# Fv binder against a Spirochaetota cupin domain protein

The target is the (S)-ureidoglycine aminohydrolase cupin domain-containing protein from an unclassified member of the Spirochaetota.

Target sequence: MDRISVEKLNRGEREVKGIDTWDIWEKEPSEFDWSYVDEEHCYIIEGLARIETADGTVEIKKGDYVVFPVGLKCKWKVIKRIKKYFRFE

Starting design, an antibody Fv with each chain numbered sequentially: VH: EVQLVESGGGLVQPGGSLRLSCVASGFDLGKSETNWVRQAPGKGLEWLSYISASRNDTYYADSVKGRFTISRDNAKNSMYLQMNSLRAEDTAVYYCVRYKVTLRSDGSLDMEASWGQGTLVTVSS VL: DIVMTQSPLSLPVTPGEPASISCRSSQSLLSNGYNALDWYLQKPGQSPQLLIYLASNRASGVPDRFSGSGSGTDFTLKISRVEAEDVGVYYCMQDWLPETFGQGTRLEIK

Co-folded model of the target and the binder:
Amino acid sequence: MDRISVEKLNRGEREVKGIDTWDIWEKEPSEFDWSYVDEEHCYIIEGLARIETADGTVEIKKGDYVVFPVGLKCKWKVIKRIKKYFRFE
Amino acid sequence: EVQLVESGGGLVQPGGSLRLSCVASGFDLGKSETNWVRQAPGKGLEWLSYISASRNDTYYADSVKGRFTISRDNAKNSMYLQMNSLRAEDTAVYYCVRYKVTLRSDGSLDMEASWGQGTLVTVSS
Amino acid sequence: DIVMTQSPLSLPVTPGEPASISCRSSQSLLSNGYNALDWYLQKPGQSPQLLIYLASNRASGVPDRFSGSGSGTDFTLKISRVEAEDVGVYYCMQDWLPETFGQGTRLEIK
């Protein structure tokens, strides 16, 4: 898959990945453009955002494990204050 | 052996406050994600909050956000739930819960759960 | 939130006979080859205790008369021969954030 991936992680997967050791990002409701030069893996702890891409819009929310592929160009629309763990690969 | 013991429950009036304690033994609470879960009488279980192992990051269910505060004291191997602005719908047995995950050599997951015995909070005039 | 629906809600059983409890989720719990579904038993006056994790794995110390099966949205807990000590309320739970639980199935000896 070369598009945004949205999955769920069970408790075991979250603990093995150590997601609570990853960096934190928070954002108030807003809109901004973004281009991914590295693949981002993130886990959404709070909030709601819609990510507009050339292939359509993807909604991400609390409890989602999201992978943004290298080369993705998108518009972030933060609907509810978002908090996520993240890392680049 | 792993044990979790809750205390601090009781009868409180609406708008009041209580502080619940959870004392852990048999594992290091400072290296474990620990959770609060409640069960209203005759109802299902509801996750409320957790505190992360590595950073003391705290997370709350929408039903209690802004009213409840989870904290941890690693020196006492204890976790707390400060409950403010209590409402009748907060009446429940409150449990602390710890999960243990082991990654086996074949890549499979082994999961254990340890629950305390619970402490009753009654919010009533 | 993912809604977990159990049936039956009340299950009277003759000792020695099998029992079966169903759990349905409002969306698939299958991700990365795992079904994120656990089963708990809450015996009278006790806290919940884990029986089955990730749909089909028995927790340590759980008798082999308990088994779990299913995938996606439909899951089953089976007790091959009910014993008196099995009385209580059985809950299914999904462990994605936020955790949600079924409403419970009360197993009683008739």

The structures and the verdicts on binding below all come from a structure prediction model; nothing here has been measured in the lab.

## CDR-H3 and CDR-H2, the VH loops

Trial 1 is Val101Leu in CDR-H3 of VH. The calculation strongly disfavors it, and the working design stays as it is. In that design, Val101 makes hydrophobic contact with the target's Gly12 and the carbon chain of its Glu15. With Leu there, the model no longer settles on a reliable placement, so there are no new contacts to compare. Leu is just as greasy as Val but slightly larger, so a tight fit around this residue is a plausible reason, though not one the model shows directly.

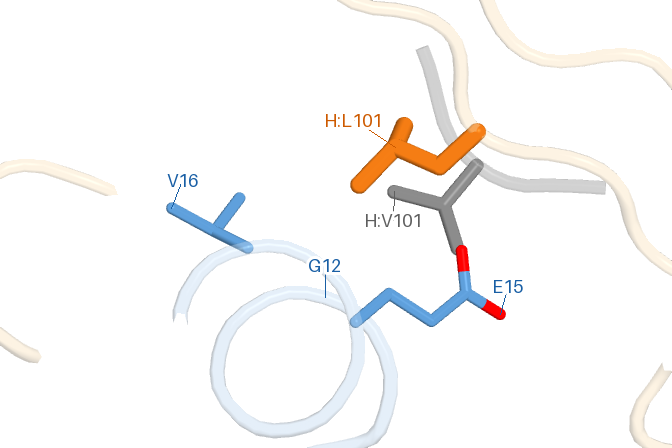
Close-up of VH Val101Leu, with the old side chain in gray, the new one in orange, and the target's Gly12, Glu15 and Val16 in blue. Only one of the repeated predictions is pictured each time, with dashes for its possible hydrogen bonds; the description keeps to bonds found in a majority of the models.

Trial 2 makes two changes in CDR-H2 of VH, Ser52Ile + Arg55Asp. The pair falls far short of the working design in silico and is dropped. Before the change, Ser52 sits against the target's Asp20, while Arg55 does more: its side chain hydrogen-bonds to the backbone of Thr21 and Trp22 and lies along Ile24. The variant has no dependable predicted pose. Arg55Asp swaps a long positive side chain for a short negative one, which probably costs those hydrogen bonds, but the trial cannot separate its effect from that of Ser52Ile.

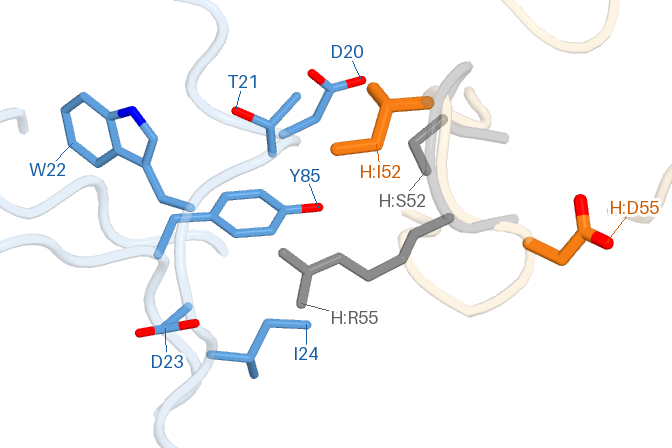
Close-up of VH Ser52Ile + Arg55Asp laid onto the earlier design's pose, with the target's Asp20, Thr21, Trp22, Asp23, Ile24 and Tyr85.

## The VL loops: CDR-L3, CDR-L2 and CDR-L1

Trial 3 is Asp95Ala in CDR-L3 of VL, and it is strongly disfavored by the calculation, so it is not kept. Asp95 touches the target's Asn10 and Arg11, its side chain hydrogen-bonds to the backbone of Arg11, and its own backbone hydrogen-bonds to Arg14. Ala95 keeps some contact with Arg11, including a hydrogen bond between the two backbones, but it has no polar group to replace the one the side chain made. Across the interface, VH Glu33 also loses its salt bridge with Arg11. The loss of a charged, hydrogen-bonding side chain beside Arg11 is the likely reason.

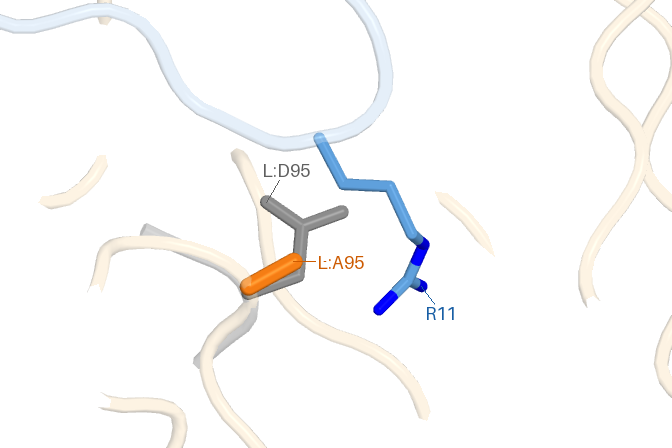
Close-up of VL Asp95Ala, with the old binder laid onto the new pose, and the target's Arg11.

Trial 4 stays in CDR-L3 with Leu97Asn + Glu99Tyr. Together these changes underperform the working design by a wide margin in silico, and neither goes forward. Leu97 rests against the target's Lys62, and Glu99 forms a salt bridge with Arg11. The model gives no trustworthy placement for the double variant. Glu99Tyr removes a negative charge that faces Arg11, and Leu97Asn puts a polar group where a hydrophobic one was. Either could contribute, and this trial does not say which matters more.

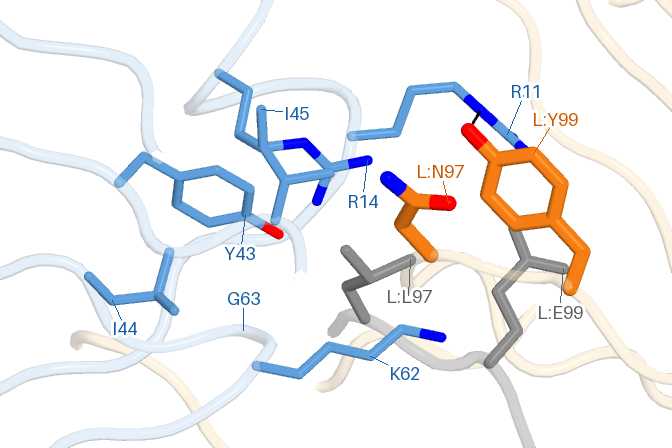
Close-up of VL Leu97Asn + Glu99Tyr, with the target's Arg11, Arg14, Tyr43, Ile44, Ile45, Lys62 and Gly63.

Trial 5 tests Leu97Val in VL on its own. The calculation sees essentially no difference, and the working design keeps Leu. In place of Leu97's contact with Lys62, Val97 has only loose contacts with the target's Arg14, Tyr43, Lys62 and Gly63. Nearby, Asp95 loses its side-chain hydrogen bond to the backbone of Arg11. That the prediction holds level may reflect the hydrophobic character the two side chains share.

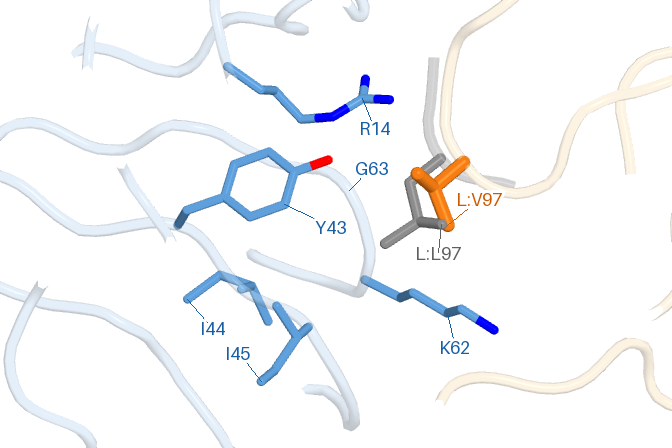
Close-up of VL Leu97Val, with the target's Arg14, Tyr43, Ile44, Ile45, Lys62 and Gly63.

Trial 6 moves to CDR-L2 of VL with Leu54Ser, a change the calculation strongly disfavors. The working design is unchanged. Leu54 leans on the target's Asn10 and is the only CDR-L2 residue with a listed contact. The model cannot place the Ser54 variant with any certainty. Ser is smaller and polar, so it probably cannot supply the same hydrophobic surface.

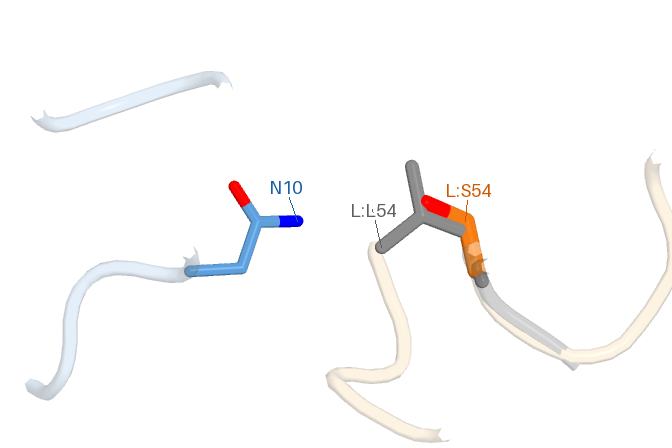
Close-up of VL Leu54Ser, with the target's Asn10.

Trial 7 is Ser31Asp in CDR-L1 of VL. It underperforms in silico, by a clear but not extreme amount, and is left out. Ser31 hydrogen-bonds through its side chain to the backbone of the target's Lys8. Asp31 keeps that bond, but it also comes up against Glu7, and the neighboring Asn32 loses its own hydrogen bond to Glu7. Repulsion between two negative charges, Asp31 and Glu7, is the natural explanation.

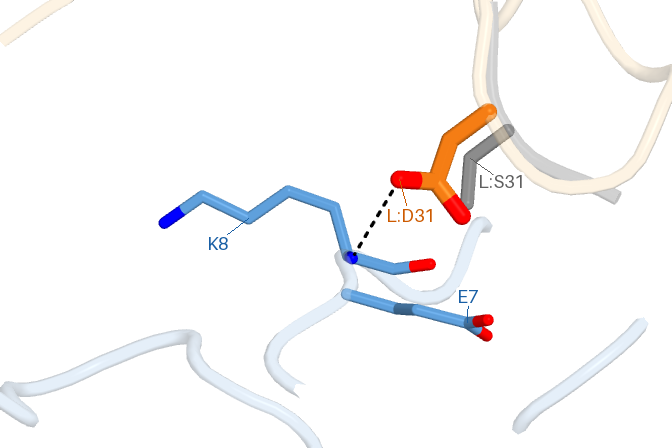
Close-up of VL Ser31Asp, with the target's Glu7 and Lys8.

## CDR-H3 beside Arg11 and Gly12

Trial 8 is Met111Phe in CDR-H3 of VH. The calculation favors it, and it becomes part of the working design. Met111 lies against the target's Arg11; Phe111 covers both Arg11 and Gly12. Two other residues gain contacts in the same prediction: VH Val101 now reaches Arg11, and VL Leu97 reaches Ile45. An aromatic ring is a good partner for the side chain of Arg, which probably helps here.

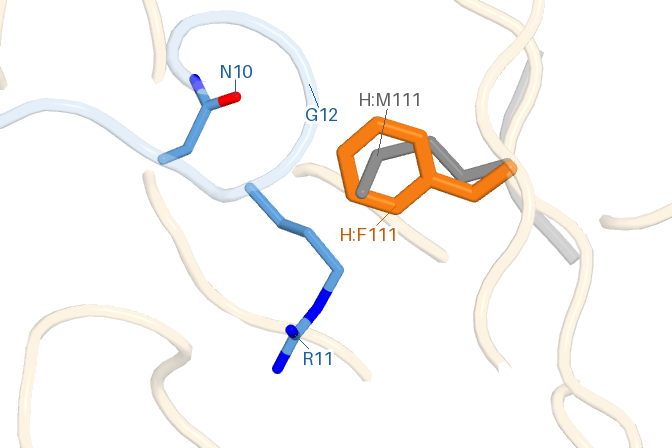
Close-up of VH Met111Phe, with the target's Asn10, Arg11 and Gly12.

## CDR-L1 beside Lys8 and Glu13

Trial 9 returns to VL residue 31 with Ser31Gly. This, too, is disfavored by the calculation, and Ser31 remains. In the working design, Ser31 hydrogen-bonds to the backbone of the target's Lys8 and also touches its side chain. Gly31 has neither contact, only a faint one with Glu13, although Asn32 next door now rests against Glu13. Gly has no side chain with which to make the lost hydrogen bond, and that is the simplest reading of the result.

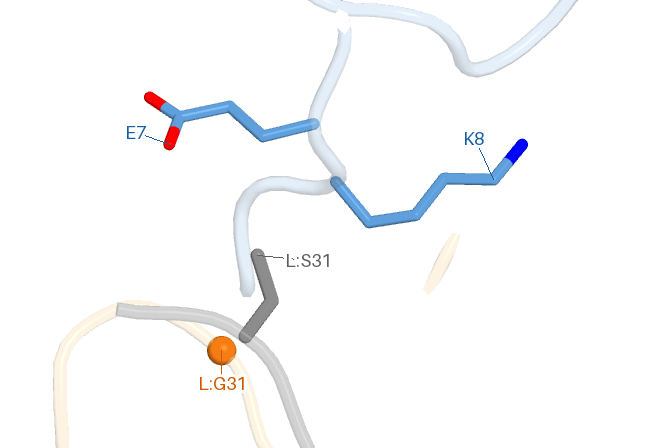
Close-up of VL Ser31Gly, with the target's Glu7 and Lys8.

Trial 10 is Tyr34Phe in CDR-L1 of VL, which removes only a hydroxyl group. In silico it comes out level with the working design, so it is not adopted. Tyr34 sits against the target's Glu13, whereas Phe34 has no lasting contact with the target. The binder's predicted pose also moves. In VH, Glu33 gains a salt bridge with Arg14 and contact with Arg11, and Arg55 trades a hydrogen bond to the backbone of Thr21 for one to that of Asp20. Meanwhile Ser52 and the backbone of Ala53 let go of Asp20. These gains and losses may roughly cancel, but the contacts alone cannot settle it.

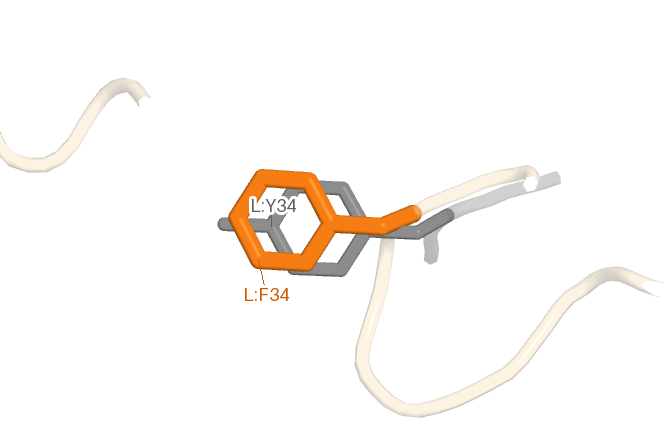
Close-up of VL Tyr34Phe, with the old binder laid onto the new pose; no target residue is close enough to be drawn.

Trial 11 changes two CDR-L1 residues of VL, Asn32Asp + Tyr34Leu. The calculation strongly disfavors the combination, and the working design carries on without it. Asn32 hydrogen-bonds to two acidic target residues, Glu7 and Glu13, and Tyr34 rests against Glu13. The model finds no reliable pose for the variant. Asn32Asp brings a negative charge toward two others, so repulsion is a reasonable suspicion, but Tyr34Leu also removes an aromatic ring and the two effects are not separated.

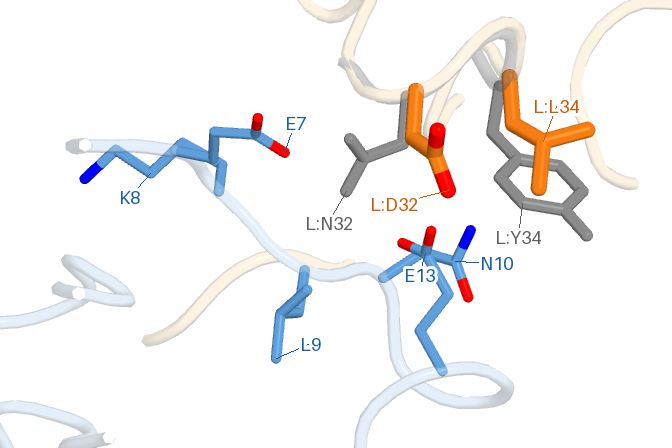
Close-up of VL Asn32Asp + Tyr34Leu, with the target's Glu7, Lys8, Leu9, Asn10 and Glu13.

## CDR-H2 and its neighbors

Trial 12 is Thr58Ser in CDR-H2 of VH. It outperforms the working design in silico and is carried forward. The contacts offer no explanation: neither Thr58 nor Ser58 has a lasting contact with the target, and the one recorded difference is a loss, as Ser52 no longer sits firmly against Asp20.

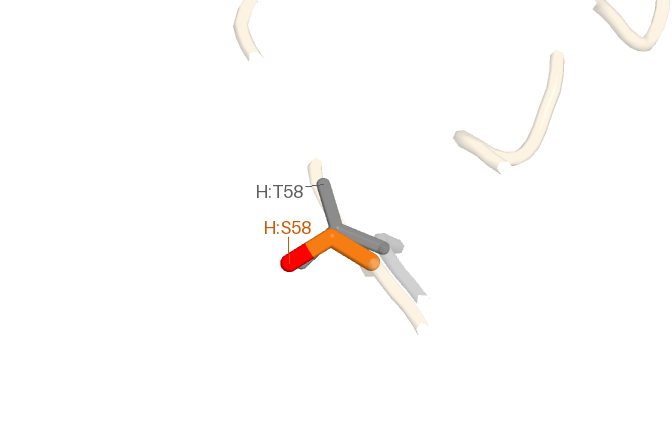
Close-up of VH Thr58Ser; no target residue is close enough to be drawn.

Trial 13 combines two VH changes, Ser52Gly in CDR-H2 + Tyr99Phe in CDR-H3. The pair is disfavored by the calculation, and both residues revert. Ser52 has only slight contact with the target's Asp20 and Tyr85 by this stage, and Gly52 has none that lasts. Phe99 still lies against Arg11, just as Tyr99 does. The VL chain even gains contacts, with Trp96 against Asn10, Pro98 against Lys62, and Glu99 in a salt bridge with Arg14. The contacts therefore do not account clearly for the drop, and the blame cannot be assigned to one change.

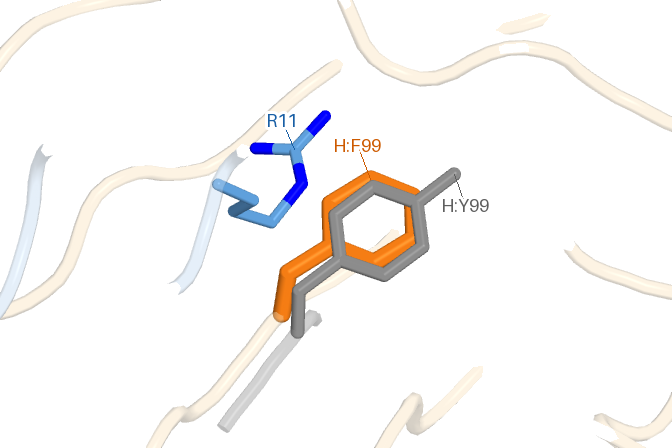
Close-up of VH Tyr99Phe, with the target's Arg11.

## CDR-L3 beside Asn10, Arg11 and Lys62

Trial 14 is Asp95Glu in VL, which keeps the charge and lengthens the side chain by one carbon. The calculation strongly disfavors it, so Asp95 stays. Glu95 still hydrogen-bonds through its side chain to the backbone of the target's Arg11, but the contacts with Asn10 and the Arg11 side chain disappear, as does the backbone hydrogen bond to Arg14. A new backbone hydrogen bond from VH Ser54 to Asp20 does not make up for this. Set beside Asp95Ala, the result suggests that the position needs both the acidic group and the shorter length.

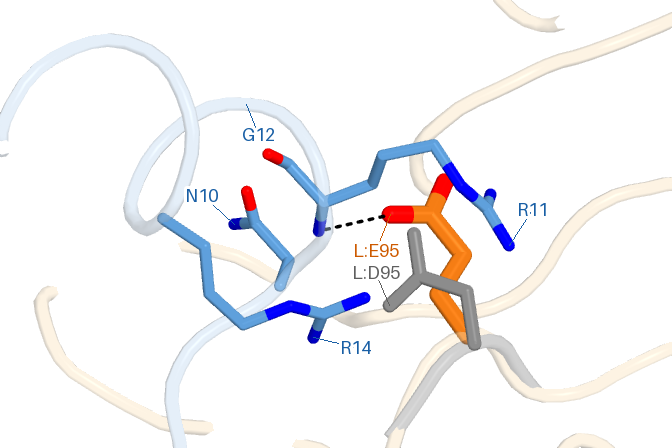
Close-up of VL Asp95Glu, with the target's Asn10, Arg11, Gly12 and Arg14.

Trial 15 is Trp96Arg in VL. Here again the variant underperforms heavily in silico and is set aside. Trp96 covers the target's Lys8, while Arg96 spreads over Lys8, Leu9 and Asn10, so local contact actually grows. The pose shifts, however, and the VH side pays: Asp57 loses a salt bridge with Lys83, and Tyr59 loses its contact with Ile45. Glu33 gains a salt bridge with Arg14, without rescuing the prediction. Placing a positive charge beside Lys8 is probably unfavorable.

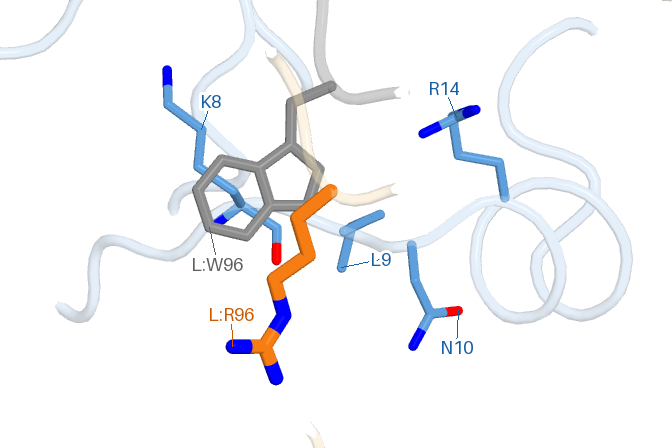
Close-up of VL Trp96Arg, with the target's Lys8, Leu9, Asn10 and Arg14.

Trial 16 is Pro98Gln in VL. It is strongly disfavored by the calculation, and Pro98 is retained. Pro98 makes only marginal contact with the target's Lys62, and the Gln98 variant has no dependable pose. So slight a contact does not explain so large a drop.

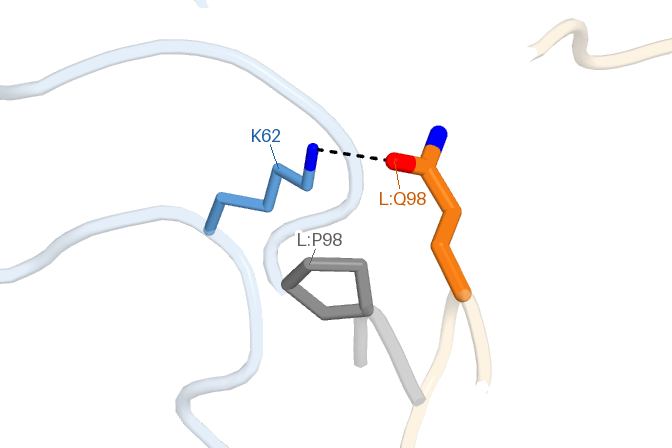
Close-up of VL Pro98Gln, with the target's Lys62.

## CDR-H2 and CDR-H3 together

Trial 17 pairs two VH changes, Ser52Arg in CDR-H2 + Leu109Phe in CDR-H3. The calculation favors the pair, and both enter the working design. Where Ser52 has only slight contact, Arg52 hydrogen-bonds to the backbone of the target's Asp20 and Trp22 and lies against Asp20 and Tyr85. Phe109 extends Leu109's contact with Gly12 to Glu13 and Val16. Arg55 gives up its hydrogen bond to the backbone of Trp22 and gains a salt bridge with Asp23, and VL Asp1 forms one with Lys62. Both new side chains are larger and reach more of the target, which may be why the pair does well, but their shares are unknown.

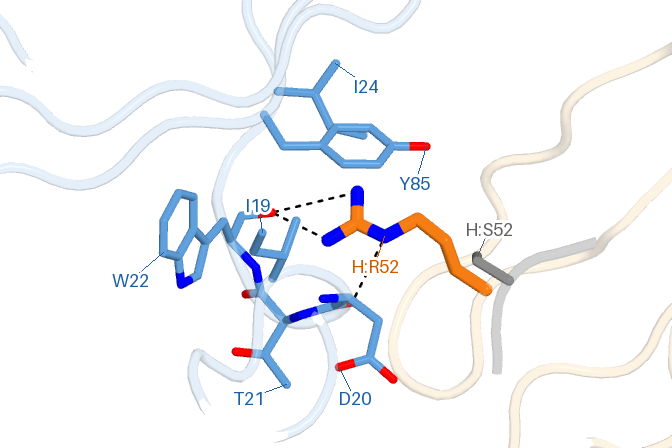
Close-up of VH Ser52Arg, with the target's Ile19, Asp20, Thr21, Trp22, Ile24 and Tyr85.

## What this target wants from a binder

The last working design is the overall best, and the calculation favors it by a large margin over the start. It carries four changes, all in VH: Ser52Arg, Thr58Ser, Leu109Phe and Met111Phe.

Final design: VH: EVQLVESGGGLVQPGGSLRLSCVASGFDLGKSETNWVRQAPGKGLEWLSYIRASRNDSYYADSVKGRFTISRDNAKNSMYLQMNSLRAEDTAVYYCVRYKVTLRSDGSFDFEASWGQGTLVTVSS VL: DIVMTQSPLSLPVTPGEPASISCRSSQSLLSNGYNALDWYLQKPGQSPQLLIYLASNRASGVPDRFSGSGSGTDFTLKISRVEAEDVGVYYCMQDWLPETFGQGTRLEIK

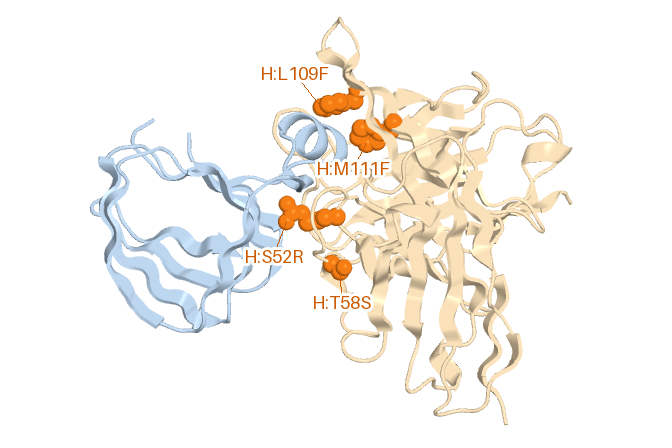
The whole final complex, with the target in pale blue, the binder in pale orange, and the side chains that differ from the start as orange spheres.

The predictions favor a binder that surrounds the target's Arg11 with acidic and aromatic side chains. In the final model, VH Glu33 and VL Glu99 form salt bridges with it, and VH Tyr99 and Phe111 lie against it. Of these, only Phe111 is backed by a change tested alone. VL Asp95 is the most exacting position nearby, since neither a shorter neutral side chain nor a longer acidic one is tolerated in silico.

Around Gly12, Glu13 and Val16, CDR-H3 does best with hydrophobic residues of the right size. Val101 is preferred to Leu, while Phe109 looks promising but was only tested alongside Ser52Arg. Facing Asp20 to Asp23, CDR-H2 appears to suit long, positive side chains at 52 and 55, though every test of either residue came with a second change. Thr58Ser helps for reasons the contacts do not reveal.

On the VL side, residue 31 calls for a small side chain that can hydrogen-bond without bringing a negative charge near Glu7; Ser does this, while Asp and Gly do worse. Leu54 and Trp96 are best left hydrophobic, and Pro98 is best left alone. There is some freedom at Leu97, where Val is tolerated, and at Tyr34, where Phe is.

What the predictions advise against is extra negative charge beside Glu7, positive charge beside Lys8, and any resizing of Val101 or Asp95, even by a single carbon.